# Fitting a helical minibinder to a FixG immunoglobulin-like domain

A site made of exposed strands and loops poses an awkward chemical problem. Its charged side chains and free backbone groups are already well solvated, so a binder has to compensate for the water it displaces while covering what nonpolar surface there is. The site here, on the C-terminal immunoglobulin-like domain of a FixG protein from Altibacter, mixed such polar groups with a few aromatic and small aliphatic side chains.

Target sequence: MFSSQIIAQNCNSELKVLKNRNARSVAENDGTQFTFQLINNATSAQTYTIRTEMSNKVFKVKGKVPKRLGPNQNLTRTVLKNRAQIQYITVPAGATVTFQVQVTVPPNTPVNHWGGIDVTATSDMCPNNNISTLLRLYVSDASAE

Starting minibinder, 63 residues: DDPYNRVSAENFLDMIADYDRALRARGYSRRQRRRMLLRRVLRLAGDLYRQEFFERFGFTEDD

All structures and binding effects were computed, not measured. A script chose the replacements, and each candidate was built on and compared with the best design so far, called the template. Replacements always refer to the binder.

## 1. Candidate R39N/L44Y

Both positions lay in helix 2, where R39 grazed target E145 and L44 rested against target Y138. R39N/L44Y left predicted binding about as it was, so the starting design remained the template.

Binder N39 had no stable partner. Y44 leaned on target V61 and hydrogen-bonded to target Y138, while binder Y19 lost touch with target S140. The gains and losses may have cancelled.

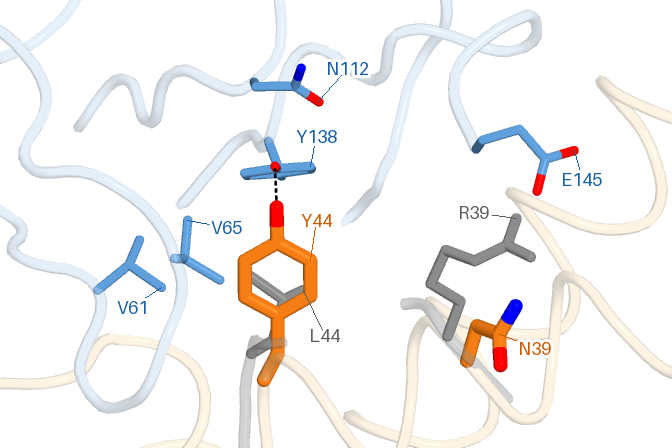
R39N/L44Y, with old side chains in gray, new ones in orange and target residues, including V61, Y138 and E145, in blue. Each close-up shows one of several predicted models, with close polar atoms joined by dashes; the text follows the consensus of the predictions, so the two can differ.

## 2. Candidate D18S/L44N

In helix 1, D18 formed salt bridges with target R21 and R24 and a hydrogen bond to the backbone of target S25. L44 covered target Y138. According to the prediction, D18S/L44N bound worse than the template, and it was dropped.

The complex could not be modelled reliably. Removing a charge and putting a polar amide beside an aromatic ring were both plausible costs, but this pair could not separate them.

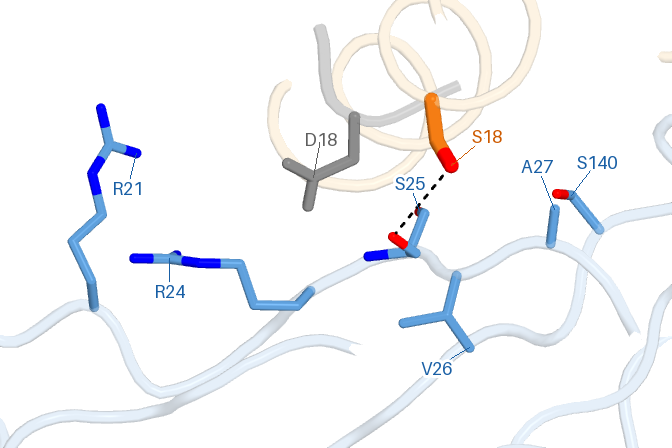
D18S beside target R21, R24 and S25.

## 3. Candidate L13F/G46E

L13 in helix 1 had no lasting contact with the target, and loop residue G46 only brushed target K62. L13F/G46E helped computed binding and became the template.

Neither new side chain held on to the target. Instead the binder shifted: its M15 gained a backbone hydrogen bond to target S25, and its R43 settled against target R68 despite their like charges. The benefit was probably indirect and could not be assigned to either replacement.

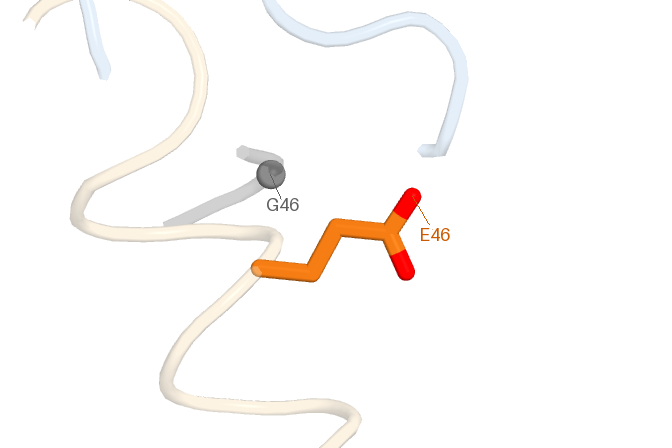
G46E, with the old binder laid onto the new pose and no target residue near enough to draw.

## 4. Candidate D14T

D14 in helix 1 lay against target R21 and formed a salt bridge with it. The D14T variant's modelled grip was looser than before, so aspartate stayed.

T14 touched target R24 instead, the binder moved, and the salt bridge from binder E55 to target K62 disappeared. A neutral, branched threonine cannot pair with arginine as a carboxylate does, which likely explained the loss.

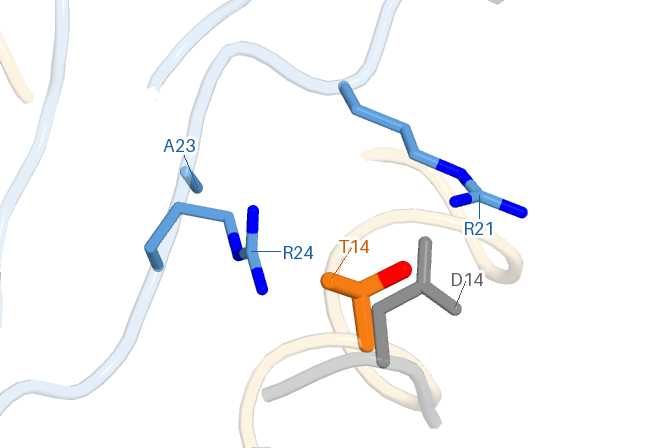
D14T with target R21, A23 and R24.

## 5. Candidate R26Y

In the template, R26 of helix 1 rested on target A142. R26Y greatly weakened predicted binding and was discarded.

No trustworthy binding geometry emerged, and the lost alanine contact alone hardly explained so large an effect. Perhaps a flexible, positive side chain suited the acidic neighborhood of target E28 better than a rigid ring did.

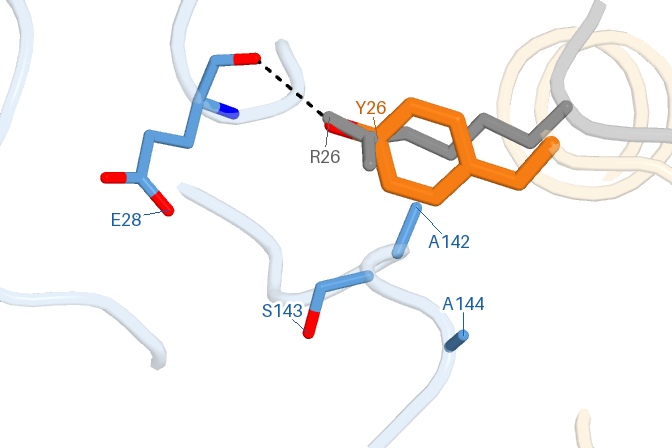
R26Y near target E28, A142, S143 and A144.

## 6. Candidate M15L/D18N

M15 in helix 1 nestled against target A23, R24 and W114, with a backbone hydrogen bond to target S25. One turn along, D18 engaged target R24 and S25. The prediction had M15L/D18N binding far worse than the template, which was kept.

The variant could not be placed with confidence. Both replacements looked conservative, but leucine branches where methionine is slender, and asparagine lacks aspartate's charge. Either change, or both, could have spoiled the fit.

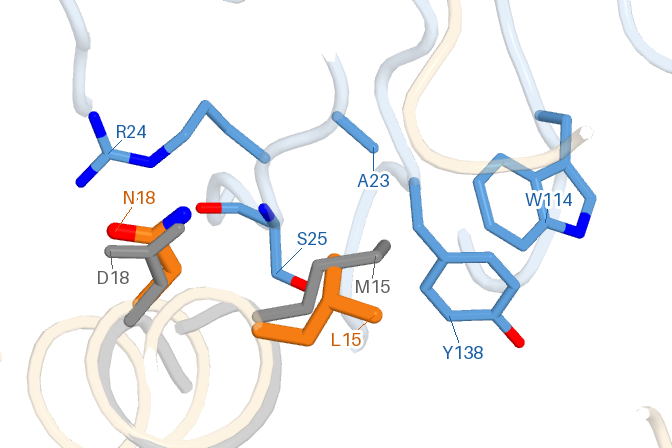
M15L/D18N laid onto the earlier design's pose, with target A23, R24, S25, W114 and Y138.

## 7. Candidate R40M

R40 in helix 2 hydrogen-bonded to target N112 and lay against target Y138. When binding was computed for R40M, the replacement helped, and it was carried forward.

M40 kept the contact with target Y138, which binder M15 now reached too. Binder Y19 gained target D141, and binder R43 moved from target R68 to target N112. Methionine probably preserved the useful nonpolar part of arginine while allowing closer packing and less repulsion between positive charges.

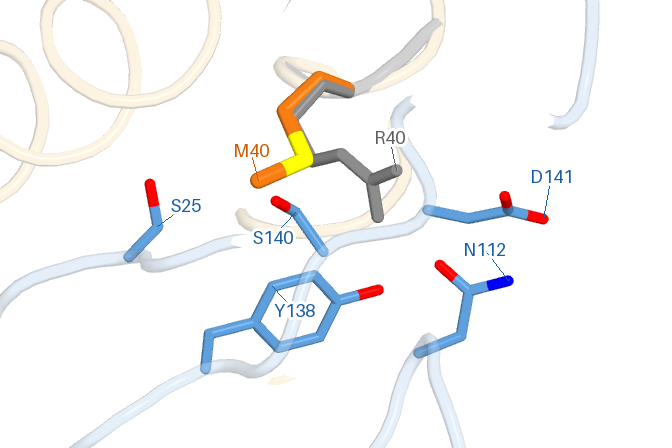
R40M among target N112, Y138, S140 and D141.

## 8. Candidate D18S/L23V

Along helix 1, D18 paired with target R24 and bonded to the backbone of target S25, while L23 covered target A142. The predicted grip of D18S/L23V was neither tighter nor looser, and the template stood.

S18 lost the salt bridge but hydrogen-bonded to both the backbone and side chain of target S25. V23 scarcely reached target A142. New contacts elsewhere, including binder V7 against target R136, may have compensated. The charge at position 18 thus looked dispensable here, casting some suspicion on L44N and M15L in the earlier pairs.

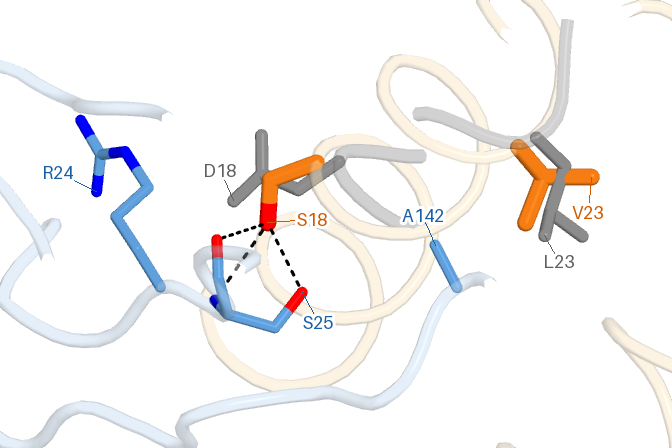
D18S/L23V with target R24, S25 and A142.

## 9. Candidate L42A/E46G

L42 in helix 2 had no regular partner on the target, and loop residue E46, here returned to glycine, skimmed target R68. L42A/E46G strengthened predicted binding and became the template.

Neither new residue made a persistent contact. Binder N11 switched its hydrogen bonds to the backbone of target N22 and A23, and binder D47 lost a salt bridge to target R68. These changes did not clearly explain the gain, although the glutamate from candidate 3 was evidently not required in this background.

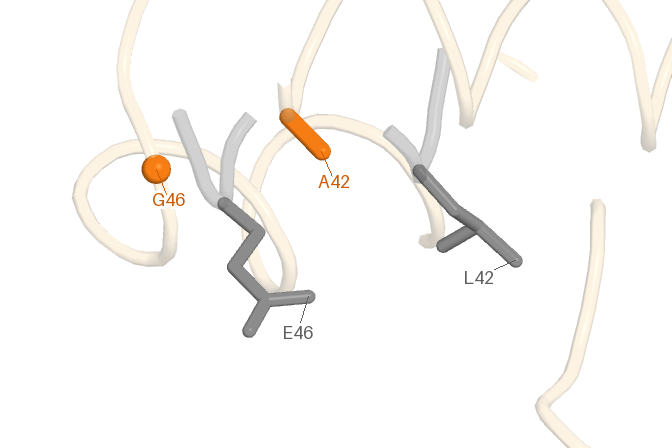
L42A/E46G, with the old binder laid onto the new pose and no target residue close enough to show.

## 10. Candidate P3G/Q51E

Neither P3 in the opening loop nor Q51 in helix 3 engaged the target consistently. According to the prediction, P3G/Q51E bound much like the template, and it was not adopted.

G3 just grazed target R136, and E51 found no partner. Both positions were probably too peripheral to matter much.

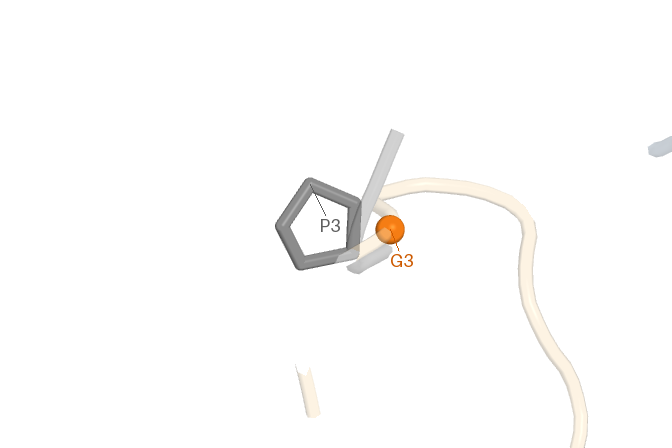
P3G, with no target residue within drawing range.

## 11. Candidate M15K/R43K

By now M15 in helix 1 touched target A23, R24, S25, W114 and Y138, while R43 in helix 2 leaned on target N112. M15K/R43K hurt computed binding badly and was set aside.

There was no dependable pose to inspect. R43K preserved its charge, whereas M15K introduced one into a partly aromatic pocket flanked by arginines. That made M15K the likelier cause, though it was not tested alone.

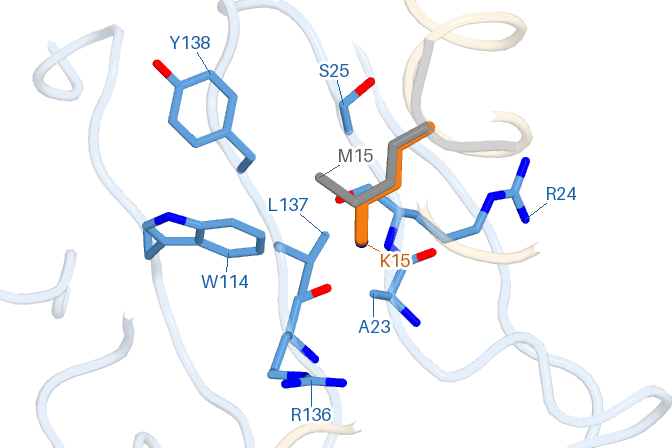
M15K laid onto the earlier design's pose, among target A23, R24, W114, R136 and Y138.

## 12. Candidate N5Y

N5 in the opening loop used its backbone to hydrogen-bond to target R136. The N5Y variant's expected grip was about the same as before, so the template was unchanged.

Y5 gave up that bond and lightly touched target F59 and K60, while binder N11 rearranged its hydrogen bonds toward target N20 and the side chain of target N22. This edge of the interface seemed to tolerate alternative arrangements.

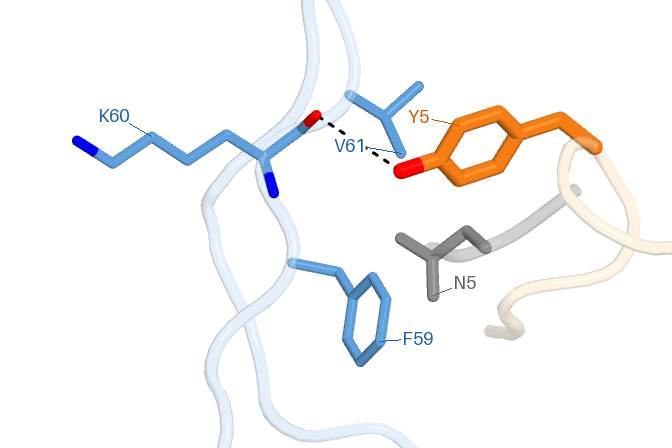
N5Y near target F59, K60 and V61, with the old binder laid onto the new pose.

## 13. Candidate Y19H/L44W

Y19 in helix 1 lay along target S140, D141 and A142 and hydrogen-bonded to the backbone of D141. L44 in helix 2 covered target W114 and Y138. Y19H/L44W sharply weakened predicted binding and was rejected.

H19 bonded to target S140 but no longer reached target D141. W44 kept both aromatic partners and added target V61, while binder R43 lost target N112. Histidine may have been too short, or tryptophan's bulk may have disturbed its neighbors.

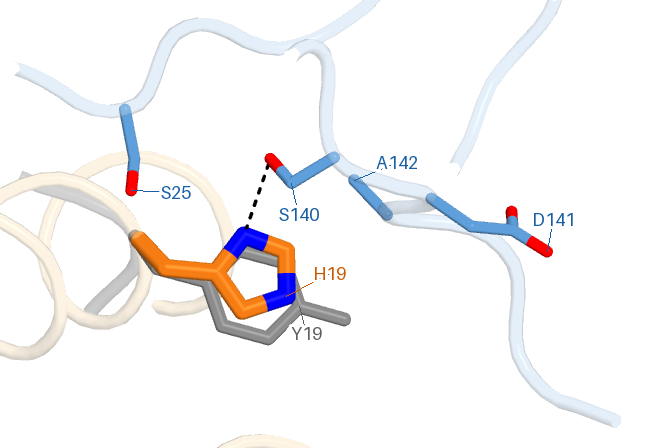
Y19H with target S25, S140, D141 and A142.

## 14. Candidate Y19M/M40N

Y19 spanned target S140 to A142 from helix 1, and M40 met target Y138 from helix 2. Y19M/M40N was predicted to bind worse than the template and went no further.

M19 lay against target S25, Y138 and S140, without the hydrogen bond to target D141. N40 made only glancing contact with target N112 and Y138. The missing hydroxyl and the thinner nonpolar cover could each have contributed.

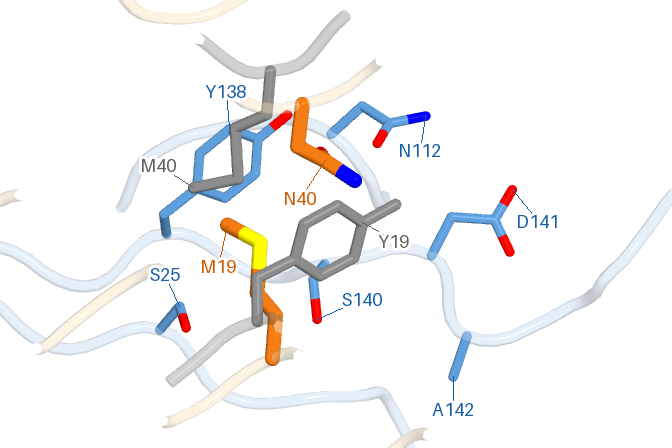
Y19M/M40N beside target S25, N112, Y138, S140 and D141.

## 15. Candidate N11Y/Y19W

In helix 1, N11 touched target R21 and A23 and hydrogen-bonded to the backbone of target N22 and A23. Y19 bonded to the backbone of target D141. In the calculation, N11Y/Y19W hurt binding severely, and the template stayed.

No convincing docked arrangement was found. Both replacements enlarged side chains that had fitted against the target's main chain, so crowding and lost hydrogen bonds were reasonable suspects at either position.

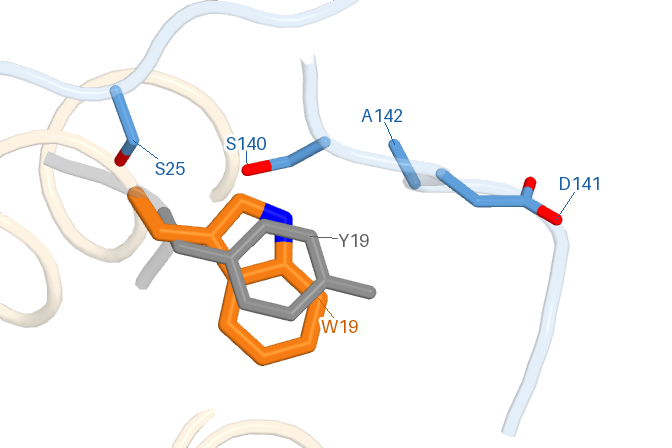
Y19W near target S25, S140, D141 and A142.

## 16. Candidate R35E/L44G

From helix 2, R35 formed a salt bridge with target E145, and L44 sat on target W114 and Y138. The modelled grip of R35E/L44G was far looser, so neither replacement was kept.

Both positions lost steady contact with the target, and binder Y19 slipped off target A142. Glutamate would tend to repel target E145, while glycine removes nonpolar surface and can destabilize a helix. Their shares of the loss remained unknown.

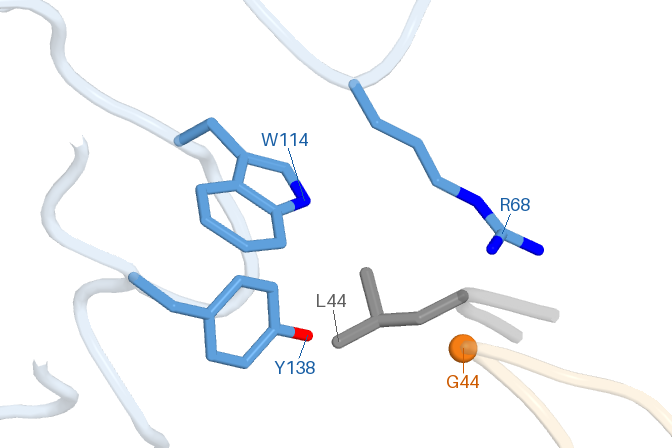
L44G with target R68, W114 and Y138.

## 17. Candidate V7Q/Y28M

Both positions were in loops. V7 brushed target W114 and R136, while Y28 rested on target A144 and hydrogen-bonded to the backbone of target A142, S143 and A144. V7Q/Y28M left predicted binding essentially unchanged and was not carried forward.

M28 kept only the contact with target A144, and binder N11 lost its bonds to the target backbone. However, Q7 bonded to the backbone of target K19 and N20, and binder E10 paired with target R21. These new polar contacts may have offset the lost ones.

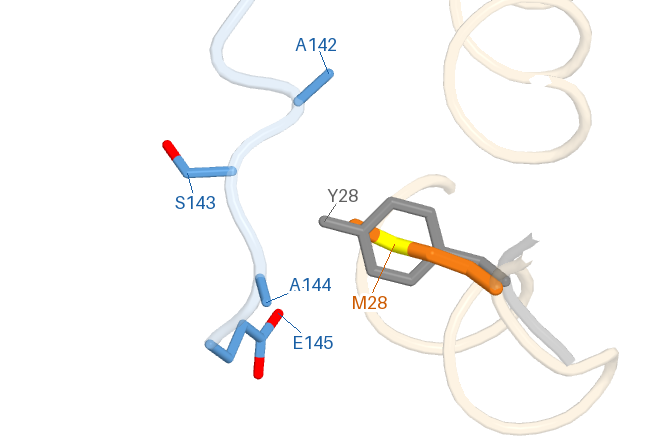
Y28M alongside target A142, S143, A144 and E145.

## What this target wants from a binder

The best design was candidate 9, which differed from the start by L13F/R40M/L42A and was predicted to bind far better.

Final sequence: DDPYNRVSAENFFDMIADYDRALRARGYSRRQRRRMLLRMVARLAGDLYRQEFFERFGFTEDD

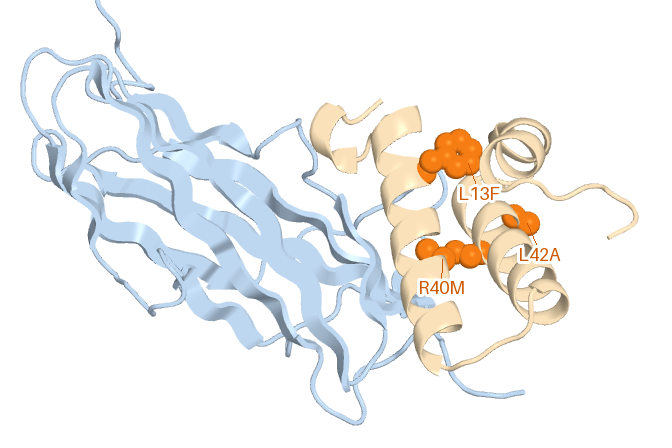
The final complex, with the target in pale blue, the binder in pale orange and the side chains changed by L13F/R40M/L42A as orange spheres.

The predictions favored a nonpolar center, with binder M15, M40 and L44 covering the patch formed by target W114 and Y138. R40M was the only gain traced to a single replacement. Tyrosine was tolerated at position 44 in one pair, whereas pairs containing asparagine, tryptophan or glycine there lost ground. The other gains came from pairs with little direct contact and remained unexplained.

Around that center, the favored design had polar side chains that met the target's backbone or complemented its charges. Binder N11, Y19 and Y28 supplied hydrogen bonds to that backbone. Binder D14 and D18 paired with target R21 and R24, binder R26 with target D30, and binder R35 and R39 with target E145. Single replacements supported aspartate at 14 and arginine at 26 most directly, while serine at 18 and methionine at 28 were tolerated in pairs.

The predictions argued against neutralizing binder D14, putting tyrosine at 26, or thinning the cover over the target's aromatic patch. They also favored leaving binder M15 and Y19 alone: every candidate that changed either fared worse, although each carried a second replacement.